# Mutational analysis of a nanobody designed against an Mrr-like domain protein

The target was the restriction system protein Mrr-like N-terminal domain-containing protein from Candidatus Muproteobacteria.

Target sequence: MNERRFVKQYAKSLSGGPKKFVAILAYLAKGDTSKEVSLNEIEQLWNRTSSKALLGMKFNRFFPTTAKEHGWVNSRKRGLYSLDRSWKDIFSND

Starting nanobody, numbered sequentially along the chain: QVQLQESGGGLVQAGGSLRLSCAASGRTSSIKSMGWFRQAPGKEREFVATVNWSSGSTVYADFVKGRFTLSRDNAKNMVYLQMNSLKPEDTAVYYCGASKIEYYGDPIFFIDYWGQGTQVTVSS

Predicted complex (target, then binder):
Amino acid sequence: MNERRFVKQYAKSLSGGPKKFVAILAYLAKGDTSKEVSLNEIEQLWNRTSSKALLGMKFNRFFPTTAKEHGWVNSRKRGLYSLDRSWKDIFSND
Amino acid sequence: QVQLQESGGGLVQAGGSLRLSCAASGRTSSIKSMGWFRQAPGKEREFVATVNWSSGSTVYADFVKGRFTLSRDNAKNMVYLQMNSLKPEDTAVYYCGASKIEYYGDPIFFIDYWGQGTQVTVSS
């Protein structure tokens, strides 16, 4: 699945940037909780898919912080993020 | 949690038909999508068809091309795959899969529960 189709199908409807950040990480990590992904890669994909028809917002550096506070992602090395095993909770109703 | 059990696999000649069944049990209220995947020897597991539980909408892989029809029985938490015009290339283990979210055919990591699989063999 290409990145634009993934964002349209799964990320566009998520409530807020932190959840969209987690979805982008999941796409790049292929759902693998052991894979670390650079913030730069996540931001580059975000910028390519930030249009109103897709993510609909600009990347904000606070999104990774908020996602980590919710426990959806982990960062054990500066600039690297991985999925937490709970990451699919972003799709639950809040 | 959720258990999935497939049945209906077997040996069939090319051009023939087969009907697969999948029963879900356990905490089935969490299921949002349910459907079929297949894995041929030496290949990765691939999407065949799913149905979204709330809308009833279905998604099919391109290779199906109208040969397979997915149906469901919501009261019994069952899905069925009617496979017609079978080809030797359709030979695989067919797995029932279920997701806690609406599924659109990929990526496969959204599938939360798997059955044990049922063998379909299509001879020429």
């Amino acid at each position: 699945m290409n990145e634009r189709r993934f964002v349209k199908q799964y990320a566009k409807s998520l409530s807020g940037g932190p959840k969209k950040f987690v979805a982008i990480l999941a796409y790049l990590a292929k759902g693998d909780t052991s894979k670390e992904v650079s913030l730069n890669e996540i931001e580059q994909l975000w910028n390519r898919t930030s249009s109103k028809a897709l993510l609909g917002m600009k990347f904000n550096r606070f999104f990774p912080t908020t996602a980590k506070e919710h426990g959806w992602v982990n960062s054990r090395k500066r600039g690297l993020y991985s999925l937490d095993r709970s990451w699919k909770d972003i799709f639950s109703n809040d | 949690q959720v258990q999935l059990q497939e049945s209906g696999g077997g040996l069939v000649q090319a051009g023939g038909s087969l009907r697969l069944s999948c029963a879900a049990s356990g905490r089935t209220s969490s299921i949002k999508s349910m459907g079929w995947f297949r894995q041929a020897p030496g290949k990765e597991r691939e999407f065949v068809a799913t149905v979204n539980w709330s809308s009833g909408s279905t998604v099919y892989a391109d290779f199906v091309k109208g040969r397979f029809t997915l149906s469901r029985d919501n009261a019994k938490n069952m899905v069925y795959l009617q496979m017609n015009s079978l080809k030797p290339e359709d030979t695989a283990v067919y797995y029932c899969g279920a997701s806690k979210i609406e599924y659109y055919g990929d990526p496969i990591f959204f599938i939360d529960y798997w059955g044990q699989g049922t063998q379909v063999t299509v001879s020429s």

All structures were computer-generated models, and effects on binding were predicted from them rather than measured.

1. The first variant combined F109->S and F110->L in the binder's CDR3 loop. F109 had rested against target A26, K30, G31 and W87, with a backbone hydrogen bond to K88, and F110 against target F6, Y10, W87 and F91. The mutations made predicted binding far weaker, so the starting design remained the baseline. No reliable binding geometry emerged. A small, polar serine plausibly left a hydrophobic surface uncovered, although this variant could not separate the two changes.

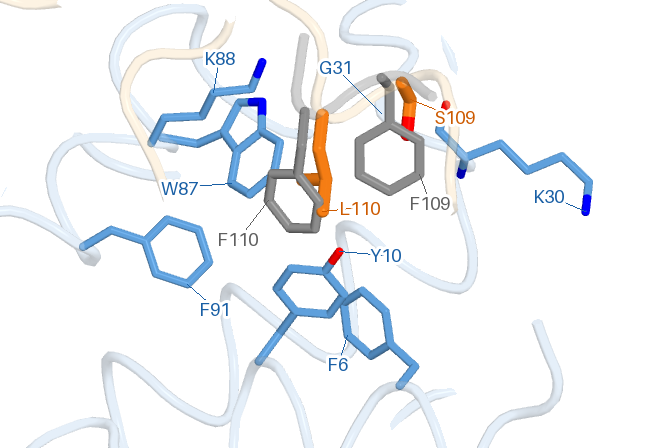
F109->S and F110->L near target F6, Y10, K30, W87 and F91, with old side chains gray, new ones orange and target residues blue. In every panel, a dashed line is a polar contact in that particular model; the description keeps to bonds found in a majority of the models.

2. I101->E and P107->F altered two CDR3 residues that lay against target Y10, with the isoleucine also reaching target F91 and the proline target F6. The mutant was expected to bind far less avidly than the baseline. Its placement was uncertain, but a charge against aromatic rings or the loss of proline's backbone constraint could have been responsible.

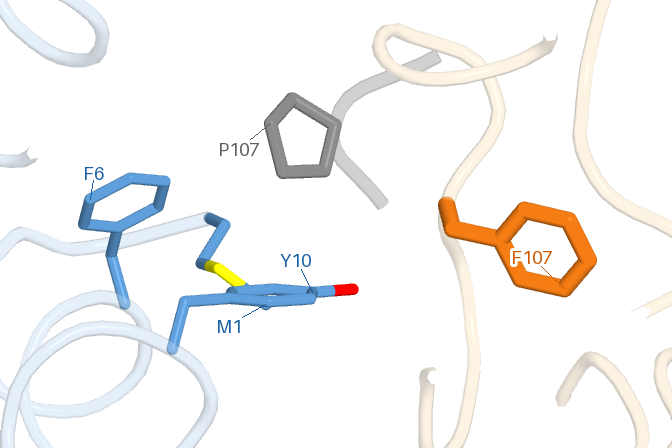
P107->F laid onto the baseline pose, beside target M1, F6 and Y10.

3. D106->G and F109->L replaced the CDR3 aspartate, which touched target M1 and made a backbone hydrogen bond to Y10, and the ring beside target A26 and W87. Set against the baseline, the variant's computed binding was greatly inferior. The complex could not be modelled with confidence. Glycine removed a charge and may have loosened the loop, while leucine offered less packing surface.

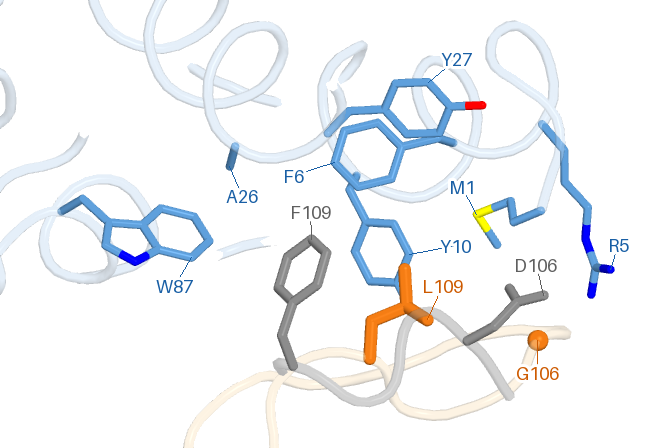
D106->G and F109->L laid onto the baseline pose, near target M1, R5, Y10, A26 and W87.

4. F110->Y added a hydroxyl to the CDR3 ring that sat among target F6, Y10, W87 and F91. With this mutation, the binder was predicted to bind much less strongly. No dependable contacts could be assigned, but the result suggested that this aromatic cluster tolerated extra length or polarity poorly.

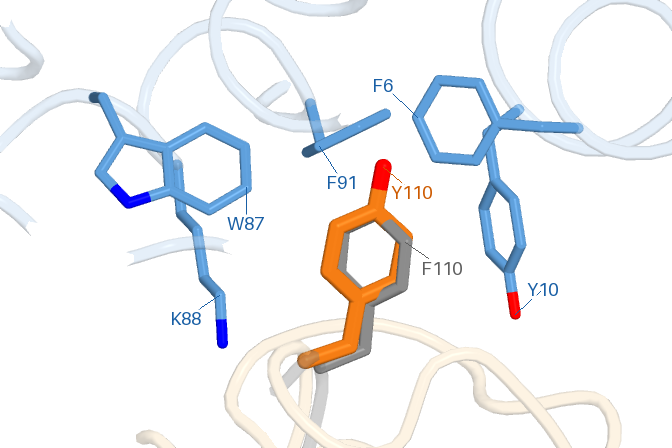
F110->Y among target F6, Y10, W87, K88 and F91.

5. I101->G and Y103->L removed the CDR3 side chain contacting target Y10 and F91 and replaced a tyrosine that only grazed Y10. Much weaker binding was computed, with no well-defined pose. Losing the isoleucine's hydrophobic bulk seemed the likelier cause, though neither change was isolated.

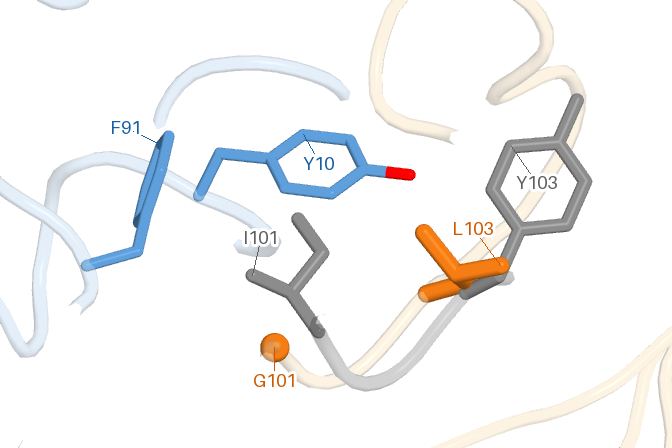
I101->G and Y103->L beside target Y10 and F91.

6. D106->Q put a longer, neutral amide in place of the CDR3 aspartate that met target M1 and formed a backbone hydrogen bond to Y10. The prediction for this variant was that it bound far worse. Its position on the target was unresolved. Since glutamine has the same backbone groups, the loss of negative charge near the target's N-terminus and R5 was a reasonable explanation.

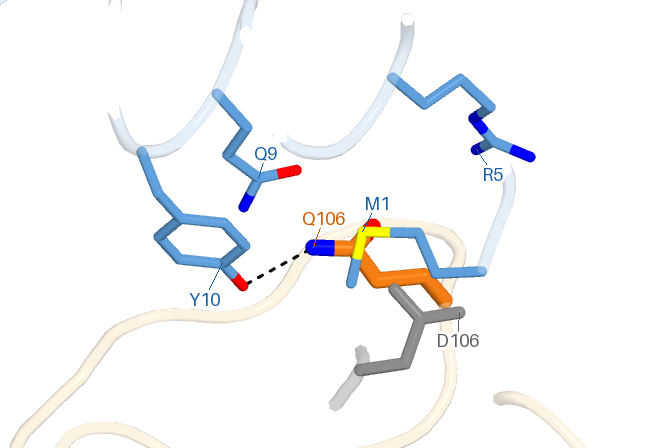
D106->Q with target M1, R5, Q9 and Y10.

7. Y103->W and G105->K enlarged two CDR3 residues that had only brushed target Y10. Together they made modelled binding far weaker, and no trustworthy complex was obtained. The sparse original contacts did not explain this; crowding, an added positive charge or a turn that needed glycine were all possible.

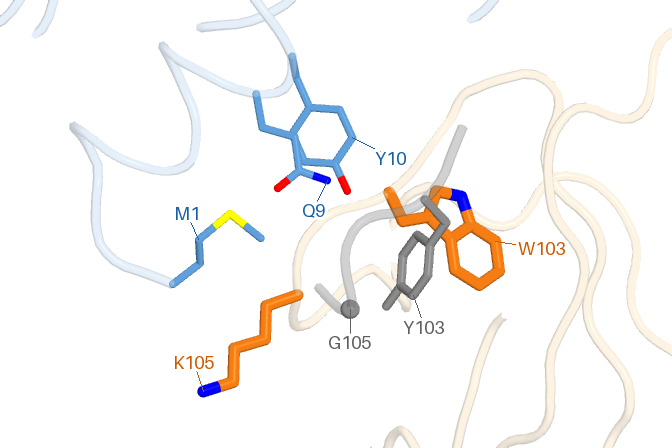
Y103->W and G105->K near target M1, Q9 and Y10.

8. Y104->L replaced a CDR3 residue that lay across target Q9 and Y10, with a backbone hydrogen bond to the latter. The mutant was expected to bind less avidly than the baseline. Leucine kept that bond and the Q9 contact but no longer packed against Y10. Although binder F110 gained a backbone hydrogen bond to target K88, this apparently did not compensate for the missing aromatic face.

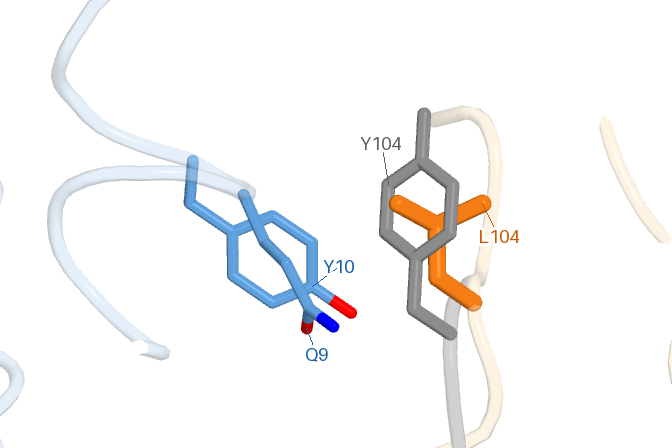
Y104->L against target Q9 and Y10.

9. E102->V and Y103->P changed adjacent CDR3 residues, both in marginal contact with target Y10. Compared with the baseline, predicted binding proved far inferior. The nanobody could not be placed reliably, leaving no explanation in the contacts. Proline restricts the backbone and valine favors extended conformations, so the pair may have distorted the loop.

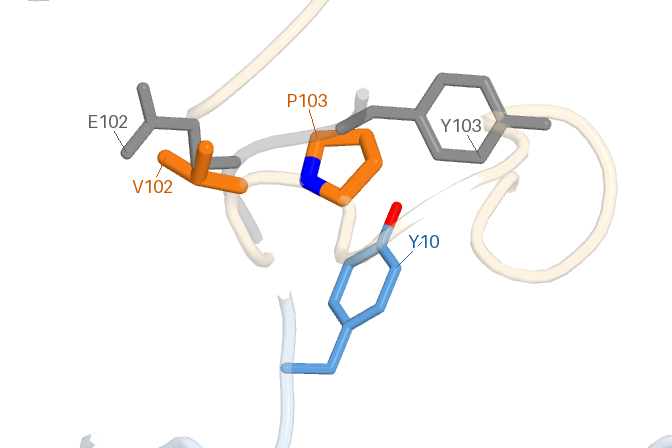
E102->V and Y103->P laid onto the baseline pose, beside target Y10.

10. F110->G removed the CDR3 ring from the target's aromatic cluster, while D112->E lengthened the residue that formed a salt bridge with target K88. So mutated, the binder was predicted to bind less strongly. E112 kept the bridge and packed against K88, which G110 scarcely reached, and the pose shifted. Binder K100 gained a salt bridge to target D89, and binder I101 and Y103 settled against target K88 and Y10, respectively. However, binder D106 lost both its interactions and P107 left target F6. The rearrangement may have been a response to the space vacated by the ring.

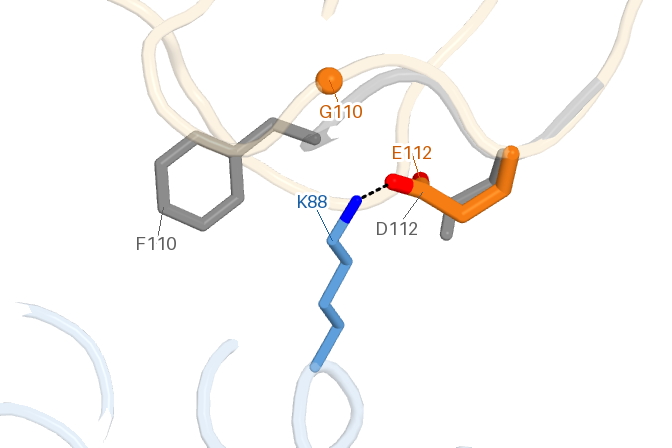
F110->G and D112->E at target K88, with the old binder laid onto the new pose.

11. I101->L moved the branch point of the CDR3 side chain that contacted target Y10 and F91. The computed result was weaker binding. Leucine retained F91 but lost Y10. Because the two residues are isomers of similar hydrophobicity, shape appeared to matter here.

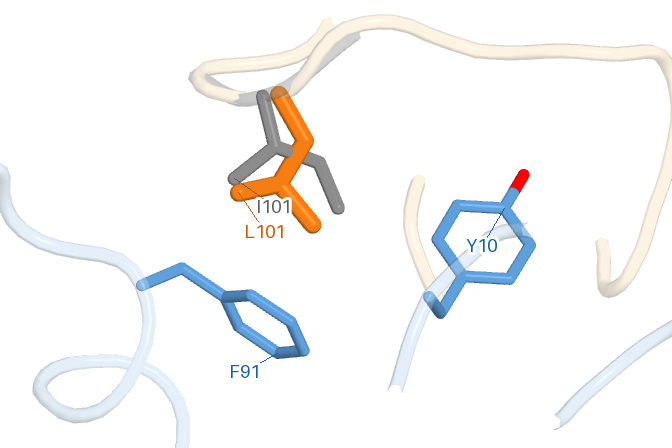
I101->L beside target Y10 and F91.

12. E102->I and F109->I altered one CDR3 residue at the fringe of target Y10 and another spanning target A26, K30, G31 and W87. According to the prediction, this variant bound far worse. I102 remained peripheral, while I109 kept K30, G31 and the backbone hydrogen bond to target K88 but lost A26 and W87. The shorter reach at position 109 was the probable cause, although the charge removed at 102 could have contributed.

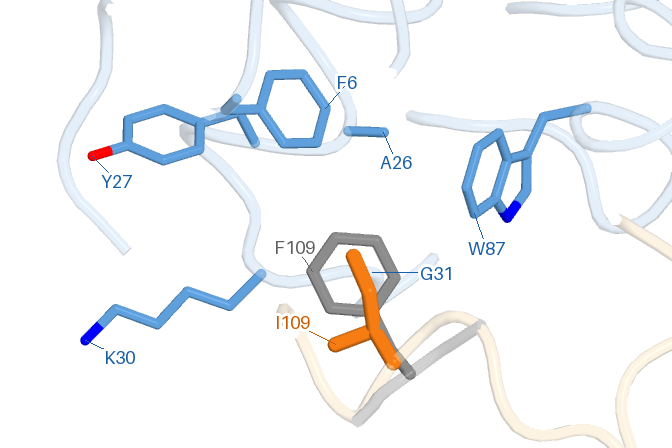
F109->I with target F6, A26, Y27, K30, G31 and W87.

13. I101->P introduced a rigid, cyclic residue where CDR3 met target Y10 and F91. This made predicted binding weaker. Like leucine, proline held only F91. Elsewhere, binder K100 formed a salt bridge with target D89, and target K88 gained a backbone hydrogen bond with binder F110 and packing with D112. These additions apparently did not offset the loss of isoleucine's fit.

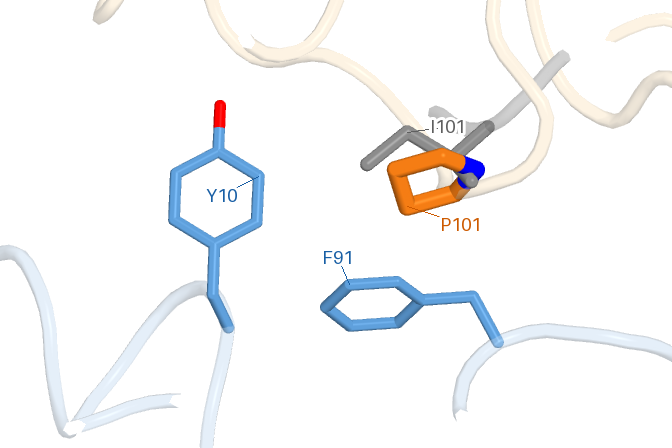
I101->P beside target Y10 and F91.

14. Y104->N and P107->S placed small polar residues at CDR3 positions that had both covered target Y10, along with Q9 and F6, respectively. The mutant was expected to bind much less avidly than the baseline. Modelling gave no convincing arrangement; reduced nonpolar surface and a more flexible loop were plausible causes.

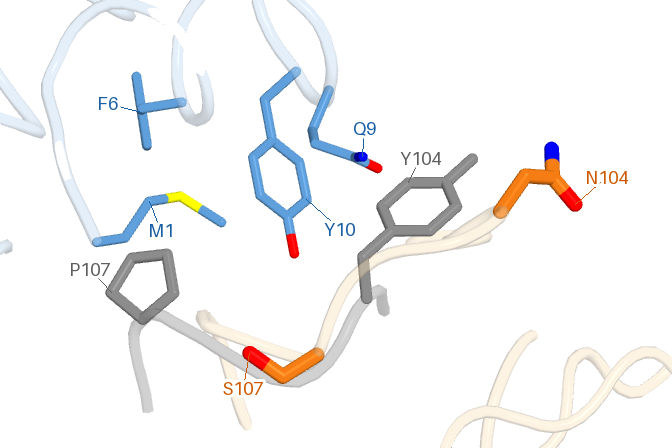
Y104->N and P107->S laid onto the baseline pose, near target M1, F6, Q9 and Y10.

15. F110->L, now alone, replaced the CDR3 ring contacting target F6, Y10, W87 and F91. Set against the baseline, its computed binding was superior, and it became the new baseline. Leucine packed only against Y10, so the contacts did not explain the gain. A smaller nonpolar side chain may have fitted with less strain. In retrospect, this implicated F109->S in the first variant's decline.

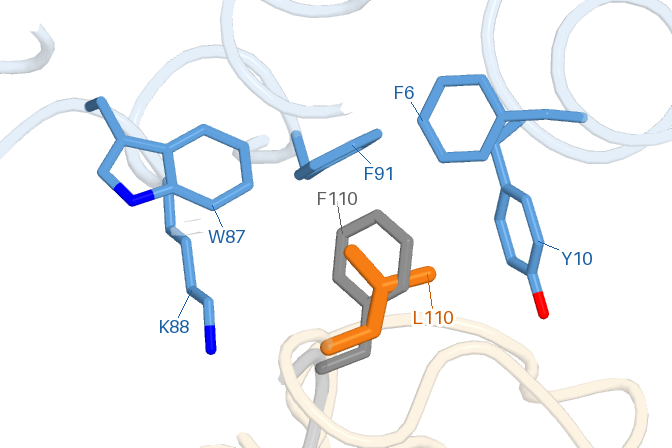
F110->L among target F6, Y10, W87, K88 and F91.

16. D106->S and L110->E removed the CDR3 charge beside target M1 and introduced one where leucine met target Y10. With these mutations, the binder was predicted to bind far less strongly, and neither was retained. No pose was secure, but the result was consistent with a preference for an acid at position 106 and a nonpolar residue at 110.

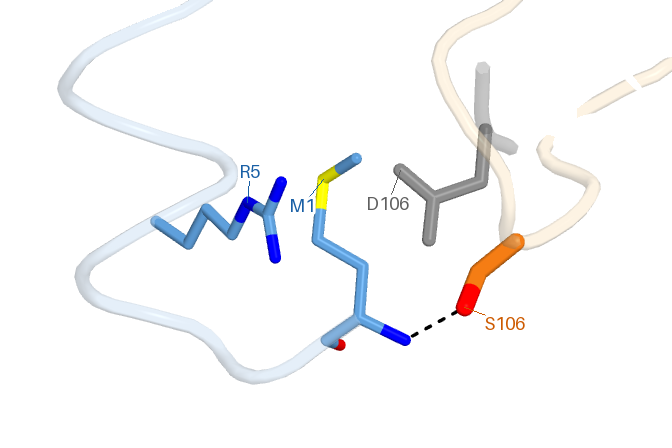
D106->S near target M1 and R5.

17. Y104->F removed the hydroxyl from the CDR3 ring lying on target Q9 and Y10, and D106->E extended the acid beside target M1. Tighter binding was computed, and both mutations joined L110 in the baseline. F104 preserved the tyrosine's interactions. E106 still touched M1, now hydrogen-bonded to its backbone, and formed a salt bridge with target R5. Its backbone hydrogen bond to target Y10 was lost, but binder G105 gained one, and binder F109 reached target F6. The acid's longer reach probably helped, although its effect was not isolated.

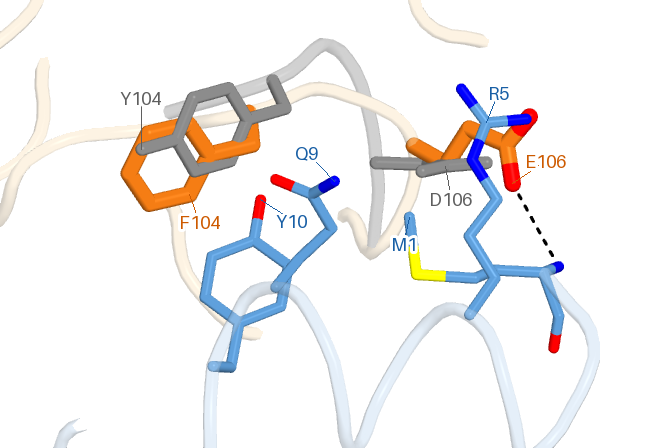
Y104->F and D106->E with target M1, R5, Q9 and Y10.

18. V59->P changed a CDR2 residue with no persistent target contact, and F109->W enlarged the CDR3 ring against target F6, A26, K30, G31 and W87. The prediction was that this variant bound better, and both mutations were kept. W109 retained those neighbors and added target Y27, but lost the backbone hydrogen bond to target K88. Binder I101 gained packing against K88, while binder P107 left target F6. As P59 made no lasting contact either, the broader indole ring was the likelier contributor, though an indirect effect of proline remained possible.

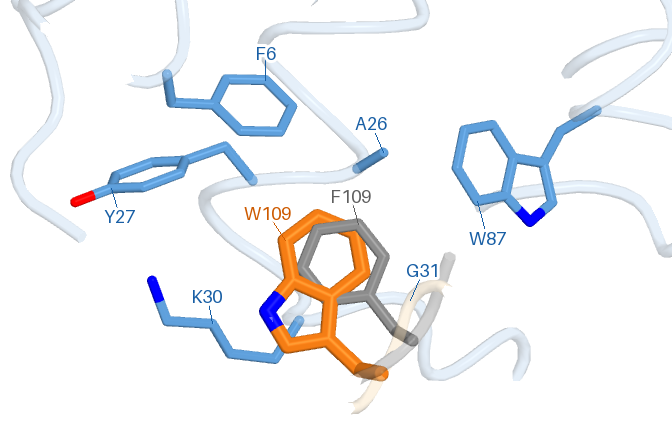
F109->W with target F6, A26, Y27, K30, G31 and W87.

The best design carried V59->P, Y104->F, D106->E, F109->W and F110->L. Its interface was modelled confidently, and it was predicted to bind far better than the starting nanobody.

Final sequence: QVQLQESGGGLVQAGGSLRLSCAASGRTSSIKSMGWFRQAPGKEREFVATVNWSSGSTPYADFVKGRFTLSRDNAKNMVYLQMNSLKPEDTAVYYCGASKIEYFGEPIWLIDYWGQGTQVTVSS

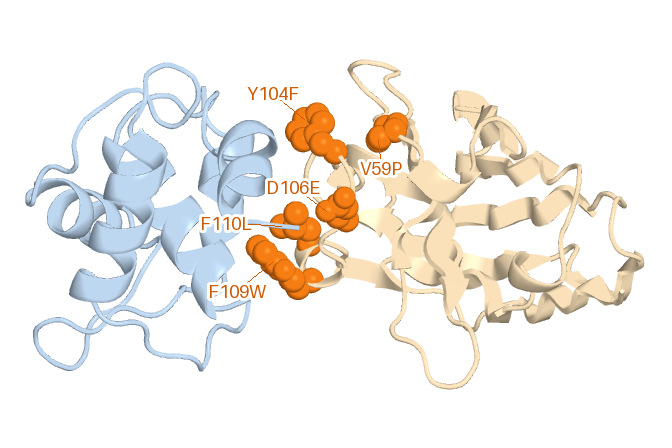
The final complex, with the target pale blue, the binder pale orange and side chains differing from the start as orange spheres.

Overall, the predictions favored a CDR3 that covered the target's aromatic surface with hydrophobic residues and paired acids with nearby basic residues. Binder position 109 suited a large aromatic, with tryptophan spanning target F6, A26, Y27, K30, G31 and W87. Position 110 preferred leucine, which in the final model met target Y10 and W87 and made a backbone hydrogen bond to K88. Isoleucine was favored at 101, against target F91 and K88, and an aromatic ring at 104, over target Q9 and Y10. Binder F104 and G105 made backbone hydrogen bonds to target Y10, and binder P107 rested on target M1 and Y10. The binder's E106 and D112 formed salt bridges with target R5 and K88, respectively.

The predictions argued against neutralizing position 106, adding polarity at 110, removing the ring at 104 or reshaping the isoleucine at 101. On the less direct evidence of paired mutations, they also discouraged shrinking position 109 or disturbing E102, Y103, G105 and P107, which may have maintained the shape of the loop.